# An antibody Fv against the copper chaperone CopZ

A lone tyrosine was the only aromatic residue at this site on CopZ, a copper chaperone from Megasphaera. It sat in a loop between a helix bearing both charged and hydrophobic side chains and a strand of small residues.

Target sequence: MGFFSNLFHHDDVSGTKKYVSISGMVCQNCVNHATQALEAVPGVKKAKVNLMRGEAEVIVDDSVKDEDLLKAVVNAGYAATDISLHPKK

Starting design: VH: QVQLVQSGAEVKKPGASVKVSCKASGYTSTLPPAHWVRQAPGQGLEWMGYIYLIVDLAKYNEKFRGKATMTSDTSASTAYMELSSLRSDDTAVYYCARHHKGSAAGGYWGQGTTVTVSS VL: DIVMTQSPSTLSASVGDRVTITCKASQDKITGRAWYQQKPGKAPKLLISDADNLASGVPSRFSGSGSGTEFTLTISSLQPDDFATYFCQQKHGLQSTFGQGTKLEIK

This is the structural model for those sequences.
Amino acid sequence: MGFFSNLFHHDDVSGTKKYVSISGMVCQNCVNHATQALEAVPGVKKAKVNLMRGEAEVIVDDSVKDEDLLKAVVNAGYAATDISLHPKK
Amino acid sequence: QVQLVQSGAEVKKPGASVKVSCKASGYTSTLPPAHWVRQAPGQGLEWMGYIYLIVDLAKYNEKFRGKATMTSDTSASTAYMELSSLRSDDTAVYYCARHHKGSAAGGYWGQGTTVTVSS
Amino acid sequence: DIVMTQSPSTLSASVGDRVTITCKASQDKITGRAWYQQKPGKAPKLLISDADNLASGVPSRFSGSGSGTEFTLTISSLQPDDFATYFCQQKHGLQSTFGQGTKLEIK
Repeated sequence: MGFFSNLFHHDDVSGTKKYVSISGMVCQNCVNHATQALEAVPGVKKAKVNLMRGEAEVIVDDSVKDEDLLKAVVNAGYAATDISLHPKK
Repeated sequence: QVQLVQSGAEVKKPGASVKVSCKASGYTSTLPPAHWVRQAPGQGLEWMGYIYLIVDLAKYNEKFRGKATMTSDTSASTAYMELSSLRSDDTAVYYCARHHKGSAAGGYWGQGTTVTVSS
Repeated sequence: DIVMTQSPSTLSASVGDRVTITCKASQDKITGRAWYQQKPGKAPKLLISDADNLASGVPSRFSGSGSGTEFTLTISSLQPDDFATYFCQQKHGLQSTFGQGTKLEIK
């Protein structure tokens, strides 16, 4: 019986949350490209990119290295400046 | 305290190559890249490219593609830049620079390496 | 790609003067704006990051402003230590272009 669980979990995707600081995004097309690049990494379950914060929230399984996220962002034409378990303040 | 120490000055003949090193001490961030910037005598600053040491992944200013090759030794916290087929107009001071964690600003600079190319 | 035009190229001023140096980029794809000071024989020193963020240890008489294609460095009251060459930098991600420099000389 998961009634309370369902009410309080809008993003019920299992994995580790990581936050990638991204420089070089100037518009919604940049956000879309970065999102697609991050979600194309094997083991990335979800990516949510925020233009104003310059930050991507990614949900990853244990197979995903920080290097994989870095390469994806760079190959999409942007730069990663930090990868953290905590969002920017 | 972060310190970037570059290899010593080099005097080379045209056609030779040179490899400049940049070792960081006290720099605990592993993700932010190292940049290379040159300054010809009496001239301004010219960005050459950057390298992410952790993945040995370089991005070049197109002007220096084929001239400069950037590599790294992550375990030694050292970035390298090799200049090939040296010409007299490659004479310059070559600087490395690095970031604070999570910042795009280049706050740490090496002392510079003077490369002189002369007959 | 992006051309950075710094003005003036040379600026003569006296101790105590207020000075302003301007950079203009040819395109509005800038994600970072910085200012550097350089003295002869020394590496560049970061003064201002992100157009208006004063770097640690830099005196408060230095300030930056601007957005889009145009940004400025202001020194509110020149000190003898401020006579140097100043470079602006634009960044698109971590790729960058420097302005040609402004030499600030004693009048």

All structures, and every judgement of whether a change helped or hurt binding, were computed rather than measured. Numbering is sequential along each chain; binder residues are marked VH or VL, and unmarked residues belong to the target.

At the start, VH Y52 lay against L70 and V74 and hydrogen-bonded to the A80 backbone. VH I54, VH V55 and VH L57 also lined the helix, while VH L31 and VL L94 reached the strand.

## Variant 1

VH Y52->M, VH I54->N and VH L57->Y, all in CDR-H2, were predicted to be severely damaging. No reliable pose emerged. Methionine could not have reproduced the tyrosine's hydrogen bond to A80, but the other substitutions, at positions facing E67 and V74, may have shared the blame.

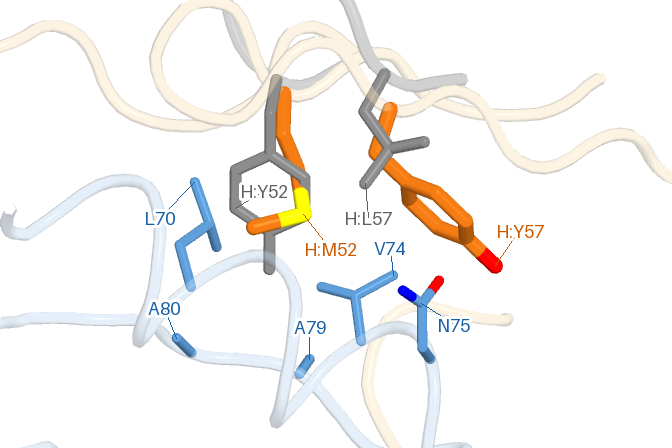
VH Y52->M and VH L57->Y on the earlier pose near L70, V74 and A80, with old side chains gray, new ones orange and target residues blue. The close-ups each come from a single predicted structure, whose polar contacts are dashed; the text counts only contacts that most of the models share.

## Variant 2

With VH P32->T and VH G102->L, the Fv was predicted to bind more weakly. VH position 32 only grazed T81 either way. In CDR-H3, the glycine's backbone hydrogen bond to T81 vanished, and leucine found no lasting partner. VH L31 also left L70 and A80, and VL G93 lost its hydrogen bond to S23. The loop may have needed glycine's flexibility. The starting sequence remained the working design.

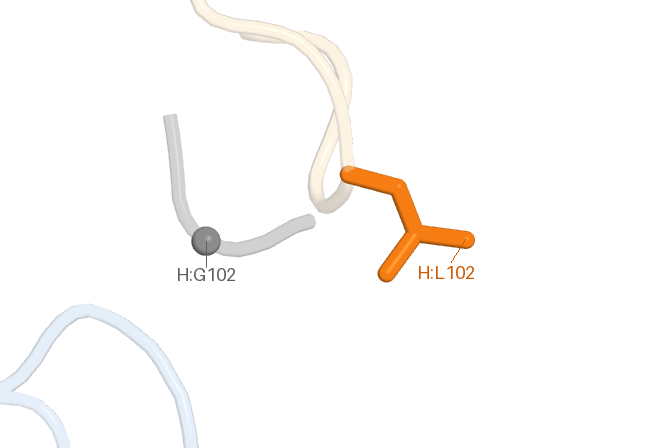
VH G102->L, with the old binder laid onto the new pose and no target residue close enough to draw.

## Variant 3

VH A58->T in CDR-H2 and VL I30->S in CDR-L1 were predicted to be advantageous, and both entered the working design. Neither position held a stable contact before or after, so the effect was presumably indirect. The pose shifted: VH P33 met T81, VH L57 met K71, and the VH V55 backbone hydrogen-bonded to K71, while VH L31 withdrew from L70, A80 and D82.

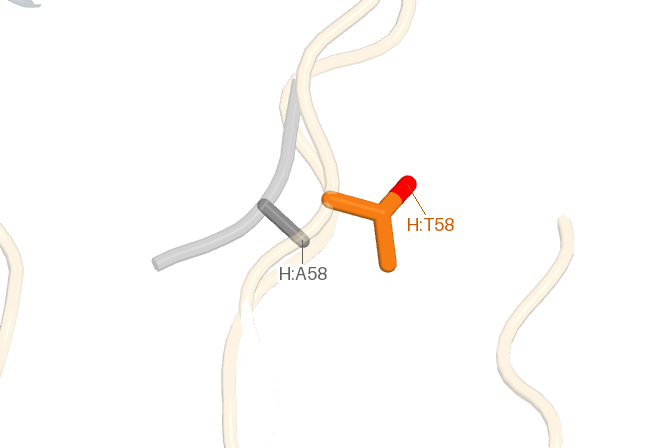
VH A58->T, with no target residue close enough to draw.

## Variant 4

The variant carrying VH P33->F, VH A104->L and VL H92->F was predicted to bind far more tightly, and became the working design. Where proline had rested on T81, the CDR-H1 phenylalanine covered V74 and A79, bridging helix and strand. The CDR-H3 leucine settled on G24, whereas alanine had only brushed S23 and A79. VL F92 did not keep the histidine's faint contact with G77.

The pose moved again, bringing VH P32 onto T81, VH Y50 onto V74 and VH Y52 onto L70. VH V55 lost L70 and its hydrogen bond to K71, and VH H99 left T81. Burying V74 among aromatic rings was a plausible source of the gain, although no substitution was tested alone.

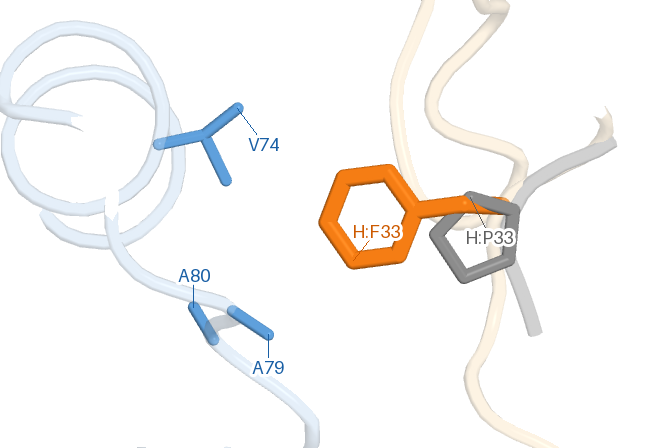
VH P33->F beside V74, A79 and A80, with the old binder laid onto the new pose.

## Variant 5

Together, VH H99->L, VH G102->S and VL T31->N were predicted to be highly damaging. The complex could not be modelled with confidence. Neither CDR-H3 residue had a persistent contact in the working design, and VL T31 merely skimmed V26, so the old contacts did not explain the loss.

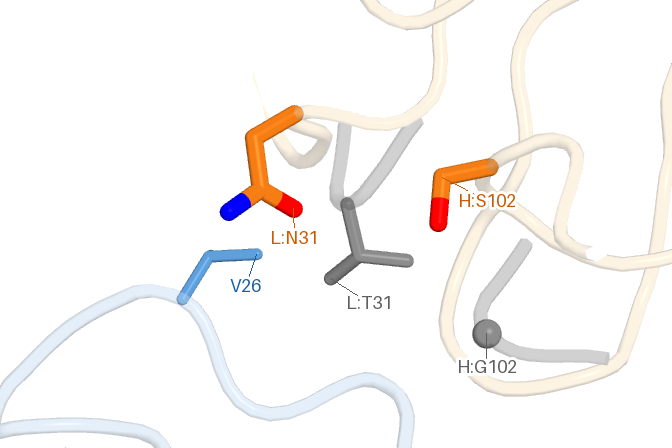
VL T31->N and VH G102->S on the earlier pose, with target V26.

## Variant 6

Pairing VH V55->L with VH G102->S gave much weaker predicted binding. Valine had lain against E67 and K71, but leucine kept only E67. The serine brushed S23, and VH K101 gained T81. A poorer fit on the helix or reduced freedom in CDR-H3 could have been responsible.

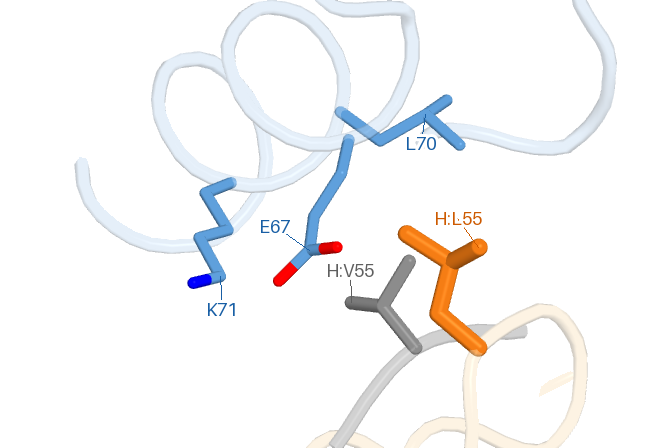
VH V55->L beside E67, L70 and K71.

## Variant 7

For VH T30->K, VH I54->Y and VH G106->F, the prediction was strongly damaging. VH I54, which by now rested on T81, gave way to a tyrosine that hydrogen-bonded to that residue's backbone. The lysine scarcely reached T81, and VH position 106 stayed off the target. The new hydrogen bond may not have repaid the lost packing, or replacing glycine may have strained CDR-H3.

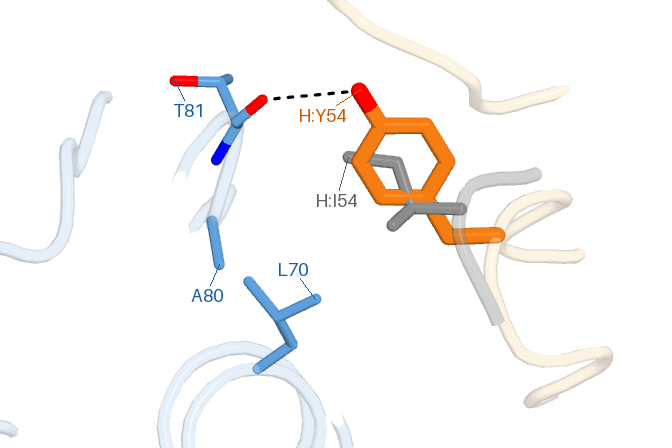
VH I54->Y beside L70, A80 and T81.

## Variant 8

Combining VH I54->Y and VH V55->L produced an Fv predicted to bind more weakly. This time the tyrosine had no stable partner, forfeiting the isoleucine's contact with T81, while leucine retained both E67 and K71. VL T31 gained V26 and VL L94 formed a backbone hydrogen bond with G77, without offsetting the loss. The smaller, beta-branched pair appeared to suit this part of CDR-H2 better.

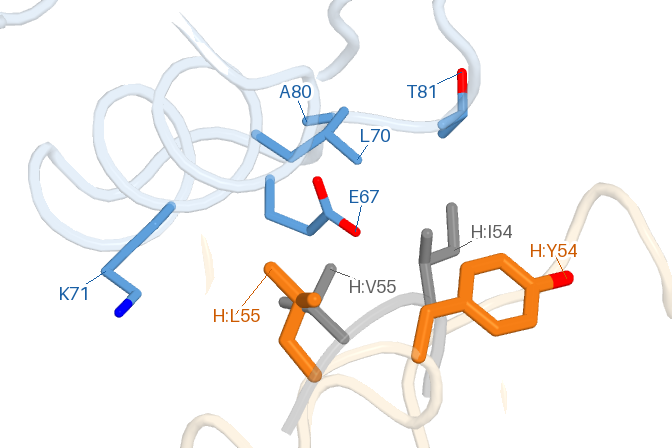
VH V55->L and VH I54->Y with E67, L70, K71, A80 and T81.

## Variant 9

Three substitutions to asparagine, VH V55->N, VH L57->N and VL G93->N, were predicted to be very damaging. No dependable pose was found. The valine and leucine had together covered E67, K71, V74 and N75, while the glycine had hardly touched G77. Short amides were probably a poor match for V74 and the hydrocarbon stems of the charged helix residues.

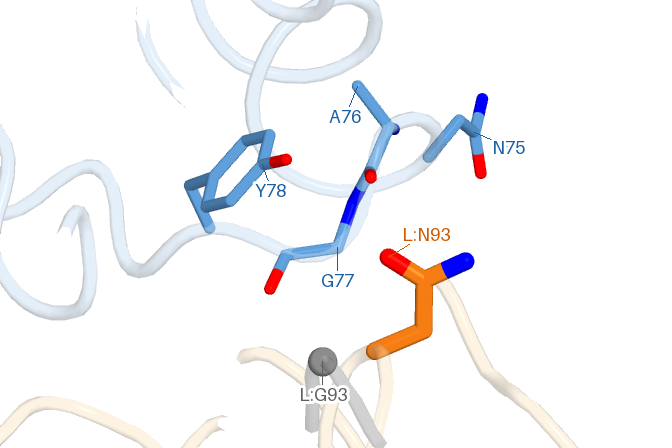
VL G93->N on the earlier pose, near N75, A76, G77 and Y78.

## Variant 10

VH V55->D with VL L94->W was predicted to bind far more weakly. Its placement was uncertain. Aspartate would have put a negative charge beside E67, and tryptophan may have been too bulky for the spot where the CDR-L3 leucine had fitted against G77, Y78 and A79.

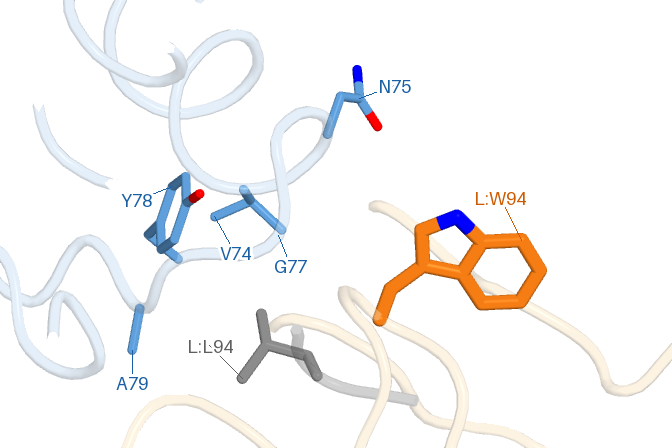
VL L94->W on the earlier pose, near V74, G77, Y78 and A79.

## Variant 11

Introducing VH Y52->T, VH L57->F and VL G93->E was predicted to be severely damaging, and left no trustworthy pose. Threonine was probably too short to span L70, V74 and A80 as tyrosine had. The added ring against the helix and the new charge near G77 could also have contributed.

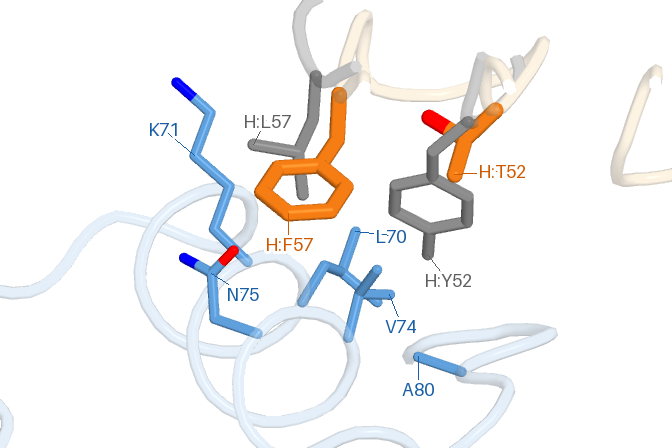
VH Y52->T and VH L57->F on the earlier pose, near L70, K71, V74, N75 and A80.

## Variant 12

After VH I54->E, VH D56->N and VH L57->V, predicted binding was much weaker. The model gave no convincing arrangement. Glutamate put a charge where isoleucine had met T81, and valine may have lacked leucine's reach across K71, V74 and N75. VH D56 had only brushed K71, though its charge might have helped.

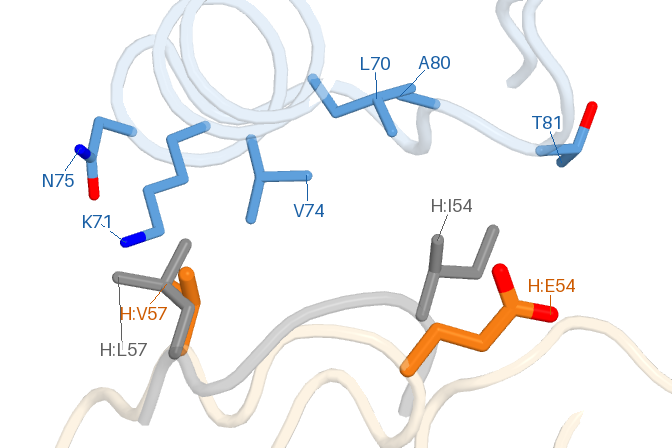
VH L57->V and VH I54->E on the earlier pose, near K71, V74, N75 and T81.

## Variant 13

The adjacent substitutions VH G102->S and VH S103->N were predicted to be highly damaging. Neither original residue had held the target, and of the new ones only the serine grazed S23. VH K101 gained contacts with S23 and T81, and VL T31 with V26, so the contacts left the decline unexplained. A conformational need for glycine was one possibility.

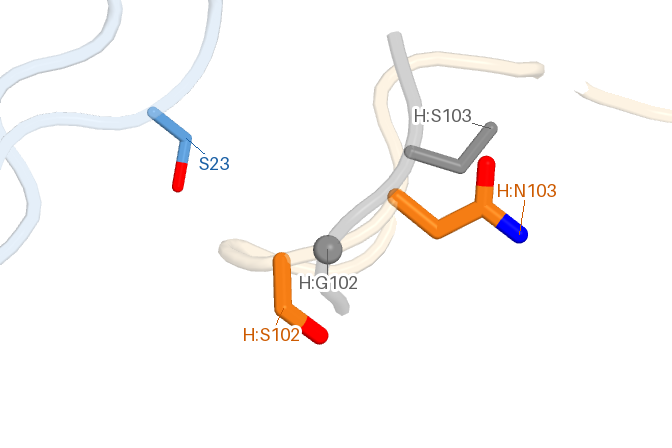
VH G102->S and VH S103->N with target S23.

## Variant 14

An Fv bearing VH Y52->A, VH I54->V and VL L94->E was predicted to bind far more weakly. It could not be placed reliably. Alanine removed both the ring against the helix and the hydroxyl that bonded to A80, valine shortened the side chain at T81, and glutamate would likely have been costly to bury against Y78 and A79.

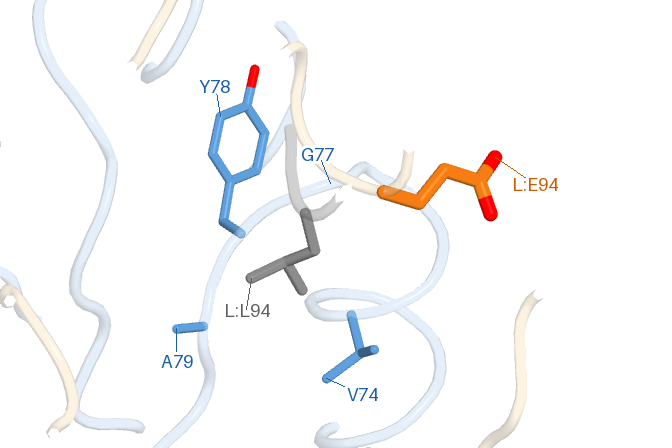
VL L94->E on the earlier pose, near V74, G77, Y78 and A79.

## Variant 15

VH F33->Y, VH Y52->D and VH D56->E were predicted to be strongly damaging, with no credible pose. The first two brought a hydroxyl and a charge to positions that had covered V74, probably disfavoring its burial. The third lengthened an acidic side chain that had only just reached K71.

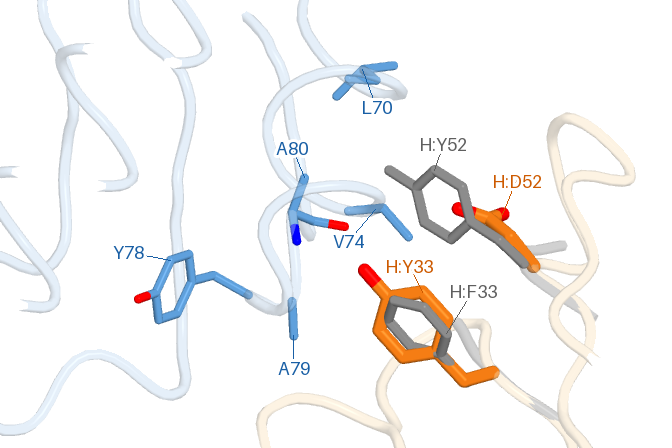
VH F33->Y and VH Y52->D on the earlier pose, near L70, V74, A79 and A80.

## Variant 16

With VH P32->A, VH H99->L and VL N53->T, binding was predicted to be much weaker, and the pose was unresolved. Only the proline had made a firm contact, with T81. Its rigidity may also have positioned VH F33, although an indirect effect of the other substitutions was equally possible.

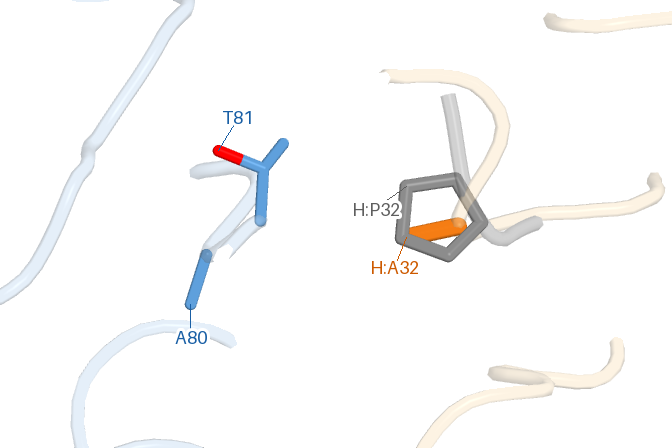
VH P32->A beside A80 and T81.

## The final design and what the target wants

The best design was variant 4, predicted to bind far more tightly than the start, with a confidently modelled interface. It carried VH P33->F, VH A58->T, VH A104->L, VL I30->S and VL H92->F.

Final sequence: VH: QVQLVQSGAEVKKPGASVKVSCKASGYTSTLPFAHWVRQAPGQGLEWMGYIYLIVDLTKYNEKFRGKATMTSDTSASTAYMELSSLRSDDTAVYYCARHHKGSLAGGYWGQGTTVTVSS VL: DIVMTQSPSTLSASVGDRVTITCKASQDKSTGRAWYQQKPGKAPKLLISDADNLASGVPSRFSGSGSGTEFTLTISSLQPDDFATYFCQQKFGLQSTFGQGTKLEIK

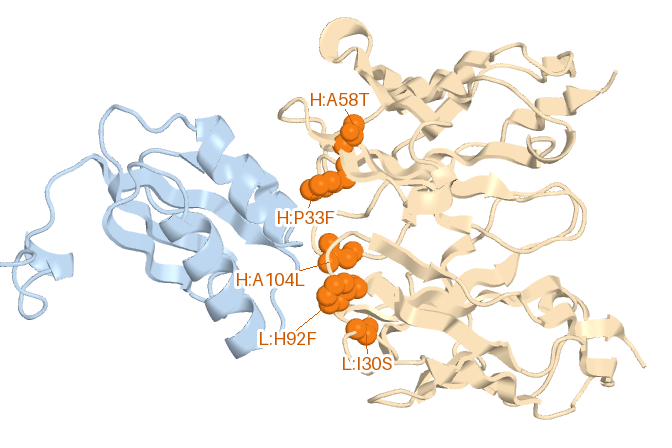
The final complex, with the target pale blue, the binder pale orange and side chains that differ from the start as orange spheres.

The predictions favored an aromatic cluster around target V74: VH F33 reaching across to A79, VH Y50 alongside, and VH Y52 covering L70 while hydrogen-bonding to the A80 backbone. Around it they favored aliphatic side chains, with VH V55 and VH L57 along the helix, VH P32 and VH I54 on T81, VH L104 on G24, and VL L94 against the Y78 loop.

Because substitutions always came in groups, preferences at single positions remained inferences. With that caveat, the predictions favored keeping the aromatic cluster and its compact nonpolar rim, and avoiding replacement of VH Y52 or VH G102, as well as charged, polar or bulkier side chains at VH I54, VH V55, VH L57 and VL L94.